# Shaping a minibinder for a YprB ribonuclease H-like domain

A tryptophan stands out on a loop near the start of our target's chain, offering a broad aromatic face at a site that also has polar and charged groups. The target is a YprB ribonuclease H-like domain-containing protein from a Dehalococcoidia bacterium, and its partner is a 66-residue minibinder. Every structure and binding outcome here comes from computation, not experiment.

Target sequence: MKKEIFFDLETQRWSTEVEGGWNNIRGFGLSIAVSWDKGHGFRDWSESKVQELIKELAQFDTIIGFNLLKFDYEVLSGYADDVHMLLDGKTFDIFIDVKDRLPHDVKWPSLEEISSPTLGIEKLGTGYEAVSWFQEGKIKEVINYCRQDVELTREIYEYGREHGLIYYCPTRGVRIEVKVDWK

Starting binder: RNYNPDDPDSALDFLFDMFDNVKKKYKEGPRGEKLRKTAKAMAKQIAEKFKDDPEVIERLEEKGLL

In silico complex, binder last:
């Protein structure tokens, strides 16, 4: 039986606070990461636990998330040199999978644009609020927000596995049925 | 968080969501002012990164962020 873990993180800084901006995601800093797996449930990971988090993710057969390859693993790469080598090959990135199934003229998806039409669930907040909460020392709020993203990611994944499809709303009034083969 | 640096739609969606929700959710005060300043700074970064895309520049200008 393959061991799956769901994963997301929030950052300490916006791109405007980092030399090189968006070309230096490694400088954004880990605020809080959250994981979920069947054996442990939710687990929260602070910056001081980042080495343990990377090792733990590497123990699973599959890591599931949204935009992990281009963003989250770059954030983690500020702390270790081998993140992509250890994790890329076992990652199921829902963003990449869905993007590659869409026509070229359809804009790329956000998590909410999938979770809302697929699950009927609206997000609690926005990513910029999480950075602000961290900088103000409101760690509980960061954890709760990040846990919602992990939960939405898991629910989308499980929905797609069960039904063979998910839904995507790229703009108001447009609803696309995206057929998936997630096992 | 919900942001892909190679996708202008992802970057603009993040920025516009920030800007619109800050105006709606946060009144005058230090948090709202910091977020508005951050949004303007992000708009400048996006404009520089996608300077060859006139639709990106136009959307930023229409929003009053440039």
């Amino acid at each position: 039986m393959k061991k799956e873990i769901f994963f997301d993180l929030e950052t300490q800084r916006w791109s405007t606070e980092v030399e090189g901006g968006w070309n230096n995601i490694r400088g954004f800093g880990l605020s809080i990461a959250v994981s979920w797996d069947k054996g442990h449930g939710f687990r929260d990971w602070s910056e001081s636990k980042v080495q343990e988090l990377i090792k733990e993710l590497a123990q699973f057969d599959t890591i599931i998330g949204f935009n992990l390859l281009k963003f989250d693993y770059e954030v983690l790469s500020g702390y270790a040199d081998d993140v992509h080598m250890l994790l890329d090959g076992k990652t199921f990135d829902i963003f990449i999978d869905v993007k590659d199934r869409l026509p070229h003229d359809v804009k790329w998806p956000s998590l909410e644009e999938i979770s809302s039409p697929t699950l009927g669930i609206e997000k609690l907040g926005t990513g910029y609020e999480a950075v602000s909460w961290f900088q103000e020392g409101k760690i509980k709020e960061v954890i709760n927000y990040c846990r919602q993203d992990v939960e939405l990611t898991r629910e989308i994944y499980e929905y797609g596995r069960e039904h063979g499809l998910i839904y995507y709303c790229p703009t108001r009034g447009v609803r696309i049925e995206v057929k998936v083969d997630w096992k | 968080r919900n942001y892909n640096p190679d996708d202008p739609d992802s970057a603009l969606d993040f920025l516009f969501d920030m800007f619109d929700n800050v105006k709606k959710k946060y009144k005058e005060g230090p948090r709202g002012e910091k977020l508005r300043k951050t949004a303007k700074a992000m708009a400048k970064q996006i404009a520089e990164k996608f300077k060859d895309d006139p639709e990106v520049i136009e959307r930023l200008e229409e929003k009053g962020l440039l």

That tryptophan is target W14. All substitutions are in the binder, and each variant is built on, and compared with, the best design so far.

## The N-terminal loop and the helix faces

Does P5I bring about stronger predicted binding than the starting design has?

Result: Yes, far stronger, and I5 is carried forward. With proline at this loop position, the binder has no reliable modelled placement. Isoleucine settles against target W22. A branched hydrocarbon suits an indole ring, and removing proline also frees the backbone, so either effect may contribute.

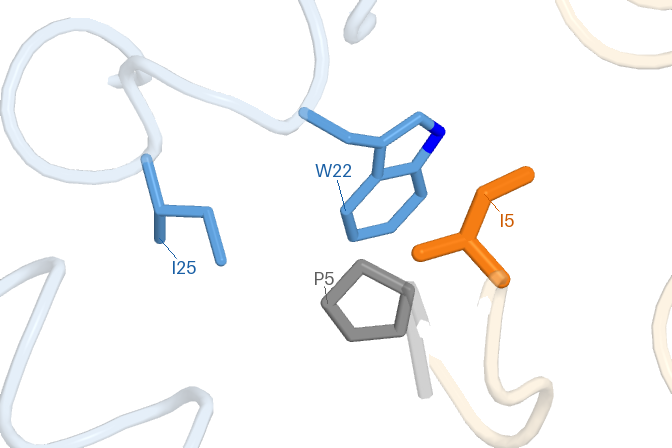
P5I beside target W22 and I25, with the old side chain gray, the new one orange and target residues blue. Only one of the repeated predictions is pictured each time, with dashes for its possible hydrogen bonds; some don't hold up in repeat predictions, and the text doesn't count them.

Would D9L+T38V change how well the binder is predicted to bind?

Result: Yes, it binds more strongly in the model, and both substitutions stay. In helix 1, L9 lies along target K107, as the aspartate did. In helix 2, V38 takes over threonine's contact with target W14. Nonpolar side chains plausibly suit the lysine's hydrocarbon stem and the tryptophan's ring, but we cannot divide the credit.

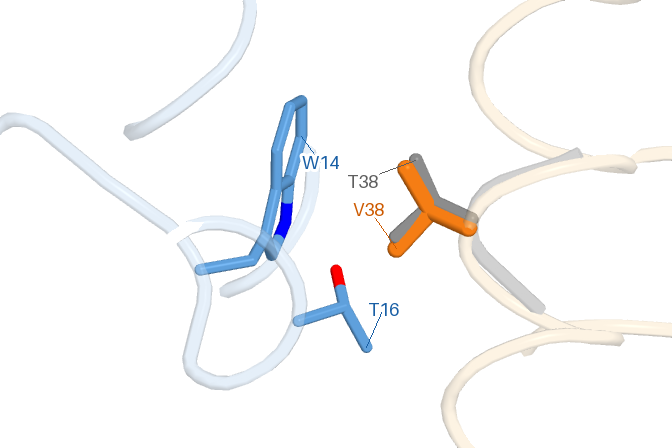
T38V with target W14 and T16.

Can you tell whether Q45I helps or harms the modelled interface?

Result: Predicted binding suffers greatly, so Q45 stays. This helix 2 glutamine hydrogen-bonds to target S15, including its backbone, and rests against S15 and T16. Isoleucine only grazes them, and binder M42 loses target T16 too. The spot appears to need a polar group with reach.

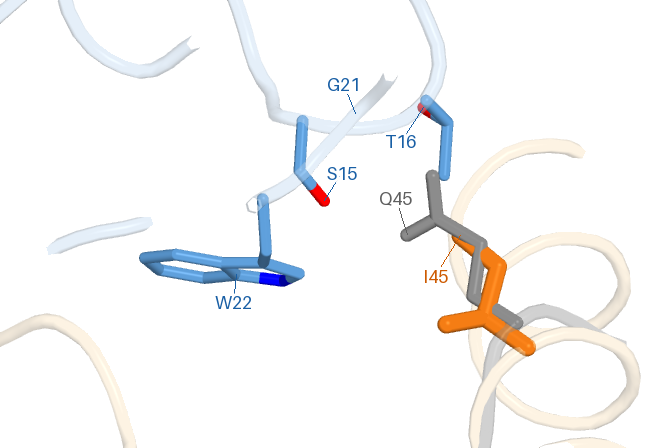
Q45I among target S15, T16, G21 and W22.

## Around target Y128 and E129

Does the K25R+Y26V variant hold the target more tightly in the model?

Result: Seemingly not; its grip loosens, and the pair is dropped. At the end of helix 1, R25 preserves lysine's salt bridge to target E129. In the following loop, Y26 both touches and hydrogen-bonds to that glutamate, whereas valine finds no lasting partner. Losing the tyrosine is the likelier cost, despite new hydrogen bonds elsewhere.

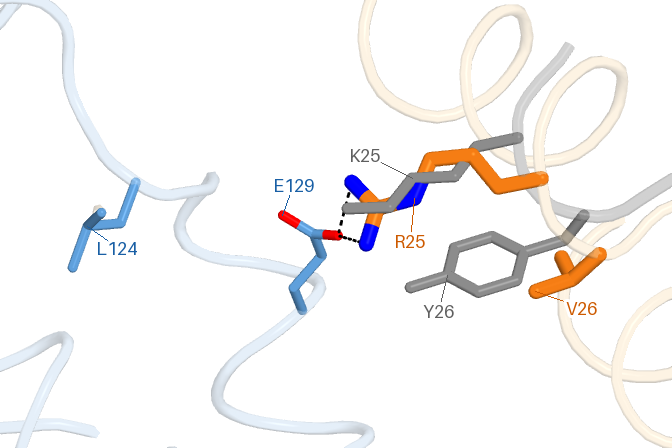
K25R+Y26V near target L124 and E129.

Does L9R+L35Y strengthen predicted binding?

Result: No, it weakens, and both leucines remain. R9 still lies along target K107 and adds hydrogen bonds to the backbone of target D105 and V106. In helix 2, L35 touches target W14 and Y128; tyrosine keeps Y128 and hydrogen-bonds to target S132, but leaves W14. Binder K34 also loses its salt bridge to target E17. The added hydrogen bonds may not repay those losses.

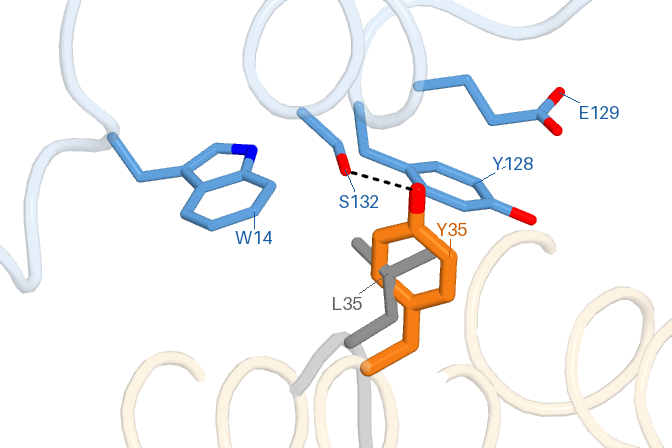
L35Y with target W14, Y128, E129 and S132.

## The chain's tip, the loops and helix 2

Would R1M+A41E make any difference to predicted binding?

Result: Yes, it becomes weaker, so neither is kept. At the binder's tip, R1 rests against target D8 and D149, while methionine instead makes a backbone hydrogen bond with target E10. In helix 2, E41 touches target T16 just as alanine does, bringing a charge but no new partner. Binder Y3 also loses its hydrogen bond to target W22. Either substitution could be responsible.

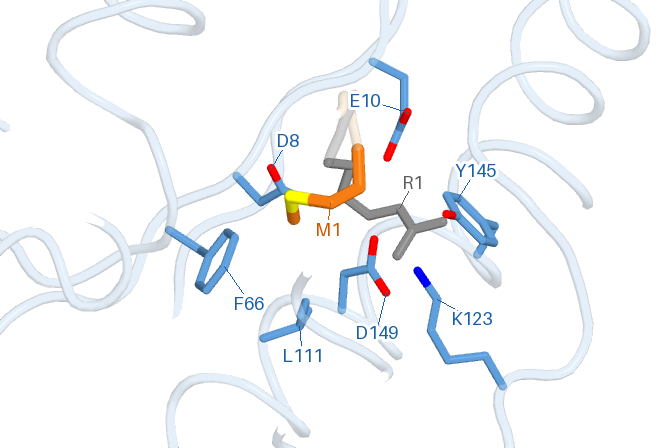
R1M near target D8, E10, K123 and D149.

Can you tell what V38R does to the modelled interface?

Result: Predicted binding falls sharply, and valine stays. Arginine keeps the contact with target W14, adding a salt bridge to target E17 and a hydrogen bond to target S132. Yet neighboring binder K34 loses both W14 and E17. The arginine seems largely to take over its neighbor's role, while putting bulk and charge where a compact side chain fits.

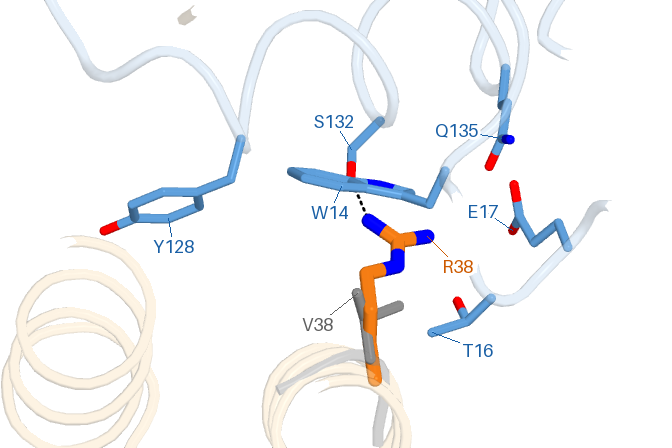
V38R with target W14, E17, S132 and Q135.

Is the N4Y+L35F variant expected to grip the target more tightly?

Result: Seemingly not; its grip is much looser, and we discard it. Binder N4, in the N-terminal loop, nestles against target F95 and W108. Tyrosine keeps F95 but trades W108 for target P109 and S110. F35 retains leucine's partners and adds target S132, while the links from binder Y3 to target W22 and binder K34 to target E17 disappear. The larger rings may displace the binder.

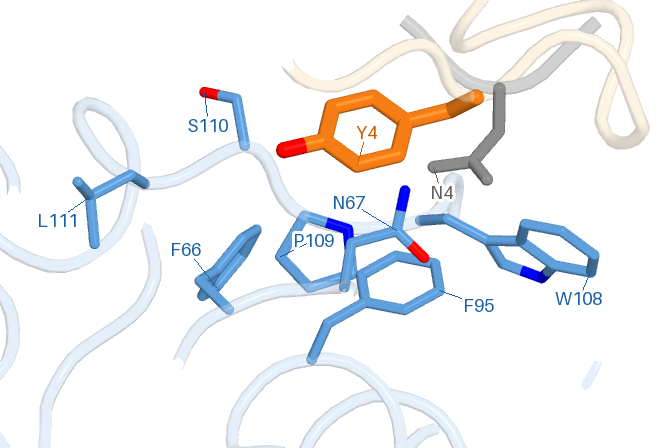
N4Y with target F95, W108, P109 and S110.

Does D7R+Y26W bring about stronger computed binding?

Result: No, it is far weaker, and both are rejected. Loop residue D7 lies against target W108 and hydrogen-bonds to its backbone, while binder Y26 engages target E129. The variant has no dependable placement, so we cannot read its new contacts. Arginine cannot accept a hydrogen bond as aspartate does, and tryptophan lacks tyrosine's hydroxyl; either loss could matter.

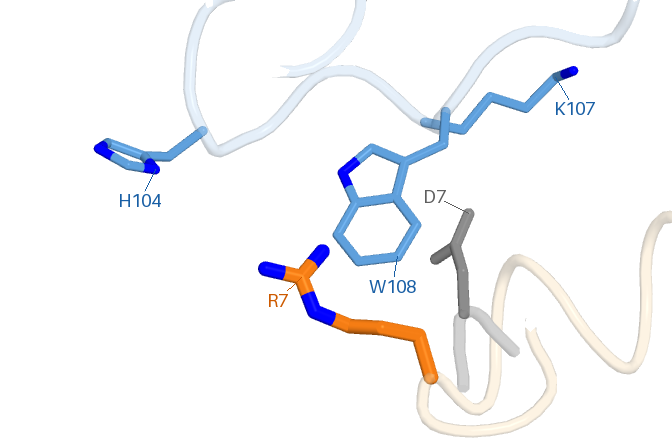
D7R near target H104, K107 and W108.

Would R1D+A41T leave the modelled binder binding any differently?

Result: Yes, more weakly, so the pair is left behind. D1 gives up arginine's contacts with target D8 and D149 for a salt bridge to target K123. T41 touches target T16, as alanine does. The contacts do not clearly explain the decline, although an aspartate may be uncomfortable in such an acidic neighborhood.

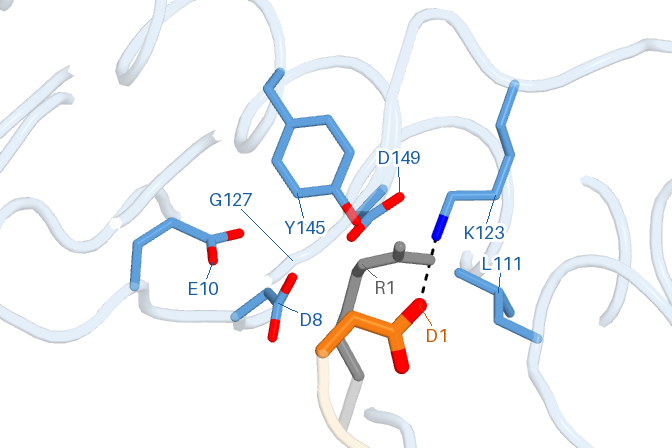
R1D among target D8, E10, K123 and D149.

Can you tell whether R1L+N21D helps or harms the modelled interface?

Result: It likely benefits binding, and both are carried forward. L1 leaves the acidic residues that arginine touched and meets target W22 and F71, a natural setting for leucine. In helix 1, N21 only brushes target Y128, whereas D21 rests against it and forms a hydrogen bond. Together these changes appear to outweigh D21's proximity to the like-charged target E129 and the loss of binder K34's bridge to target E17.

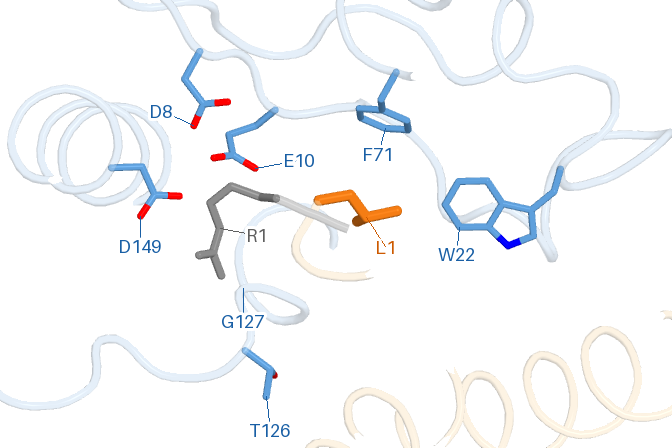
R1L with target D8, W22, F71 and D149.

Does the Y3A+K34N variant hold on more tightly in the model?

Result: Seemingly yes, and it becomes the best design so far. Loop residue Y3 touches and hydrogen-bonds to target W22; alanine only skims W22 and N67. K34 touches target W14 and hydrogen-bonds to target Q135; asparagine has no stable partner. The gains lie elsewhere: binder L1 reaches target F28 and V131, and binder N2 hydrogen-bonds to the backbone of target F66. Removing bulk may let the tip seat more deeply.

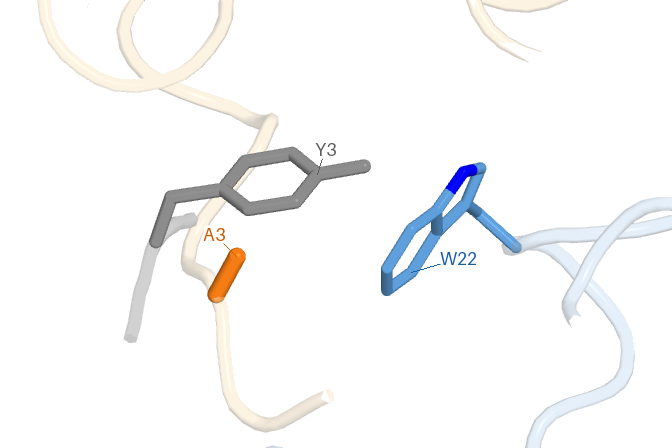
Y3A beside target W22.

## The target's W14–T16 stretch and K107–W108 loop

Does Q45N bring about stronger predicted binding?

Result: No, it weakens greatly, and glutamine is retained. Asparagine has the same amide on a shorter stalk, yet it loses the hydrogen bonds to target S15 and scarcely reaches T16. Contacts from binder M42 to target T16 and binder N2 to target D72 also go. Taken with Q45I, this suggests that both the amide and its reach matter.

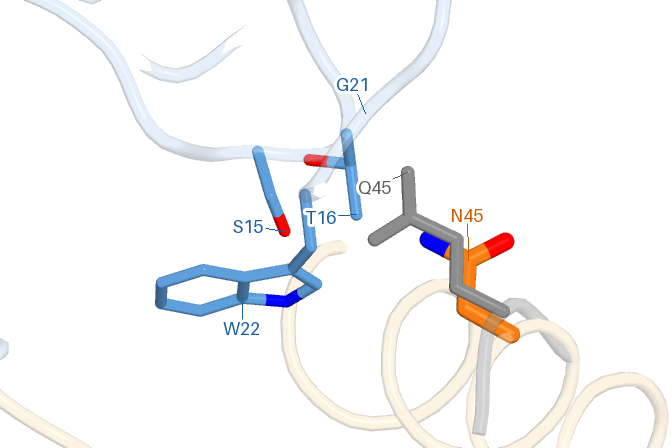
Q45N among target S15, T16, G21 and W22.

Would M42Y alter computed binding?

Result: Yes, it becomes much weaker, so M42 stays. This helix 2 methionine spans target W14 and T16, while tyrosine touches only T16. Binder L1 also comes away from target W14, W22 and F28. A rigid ring probably cannot follow the surface as flexible methionine does, and the disturbance spreads to the tip.

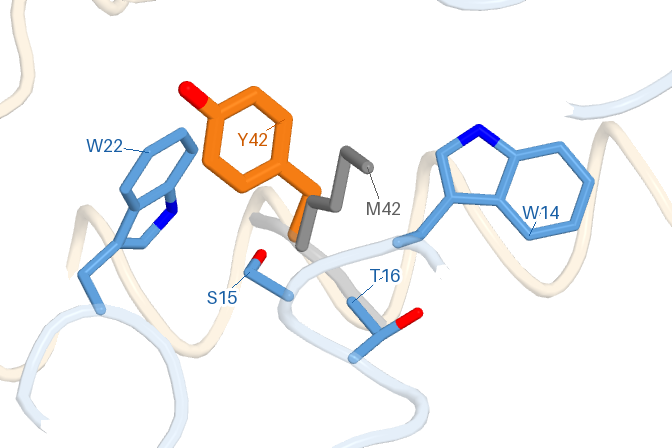
M42Y with target W14, S15, T16 and W22.

Can you tell how N4A+L9V affects the modelled interface?

Result: Binding likely suffers a great deal, and neither is adopted. A4 keeps target F95 but loses asparagine's contact with target W108. V9 still touches target K107, like leucine, though valine is less suited to a helix. The whole binder shifts: its L1 leaves target W14 and V131, and its N2 loses the bond to target F66. The smaller side chains may fail to brace the loop.

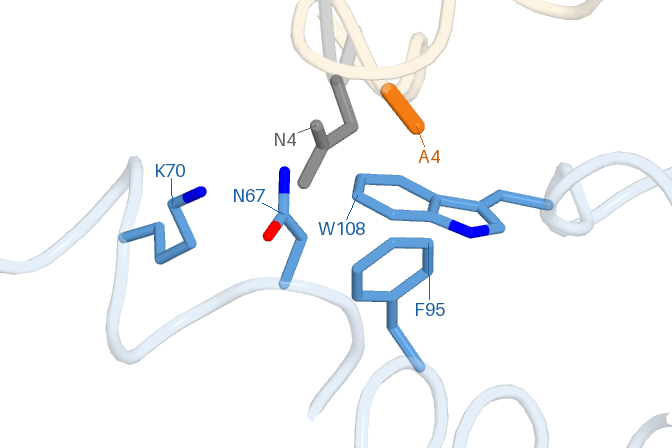
N4A with target N67, K70, F95 and W108.

Is the D13I+V22L variant predicted to hold on more tightly?

Result: Seemingly not; its grip loosens greatly, and it is set aside. Both positions are in helix 1. I13 keeps aspartate's contact with target K107 and removes a like charge near target E113, but sacrifices the salt bridge to K107. L22 leaves valine's partner, target Y128, for target T126 and E129. Binder D7 loses its bond to target W108, and binder L1 slips from target F28 and V131. Either substitution might unseat the binder.

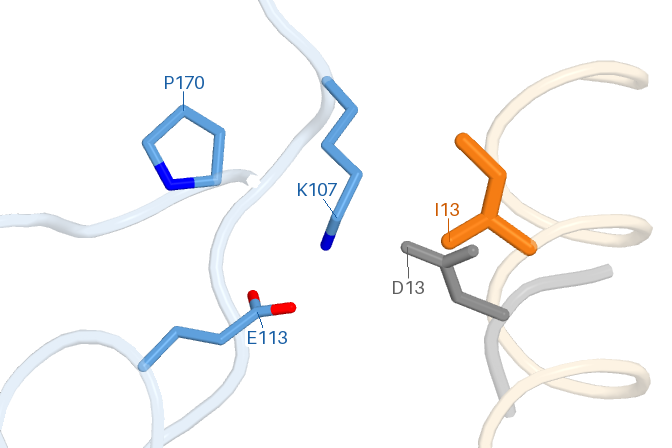
D13I with target K107, E113 and P170.

## What this target wants

The best design overall carries R1L+Y3A+P5I+D9L+N21D+K34N+T38V. It has a confidently modelled interface and is predicted to bind far better than the start.

Final binder: LNANIDDPLSALDFLFDMFDDVKKKYKEGPRGENLRKVAKAMAKQIAEKFKDDPEVIERLEEKGLL

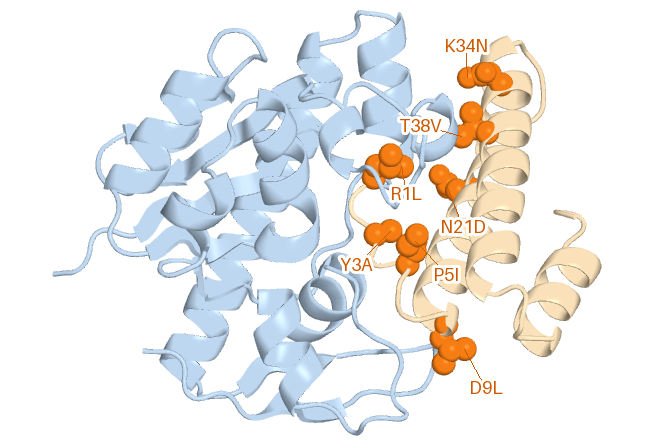
The whole final complex, with the target pale blue, the binder pale orange and side chains that differ from the start as orange spheres.

The predictions favor aliphatic side chains against the target's aromatic cluster. Binder L1 and I5 meet target W22, while binder L1, M18, L35, V38 and M42 surround target W14. A small residue at binder position 3 may give the tip room.

They also favor well-placed polar groups around that core, above all binder Q45 reaching target S15. Binder N2 bonds to target F66, N67 and D72; binder N4 and D7 meet target W108; and binder D13 pairs with target K107. Binder D21 engages target Y128, and binder K25 and Y26 hold target E129. Of these polar residues, only Q45 is tested alone.

The predictions argue against arginine at binder position 38, tyrosine at 42, and a shorter or nonpolar side chain at 45. Rings at 35 and larger residues at 41 also fare poorly, though only in paired substitutions. An added hydrogen bond or salt bridge is no guarantee of a predicted gain, especially when it comes at the expense of a neighbor's fit.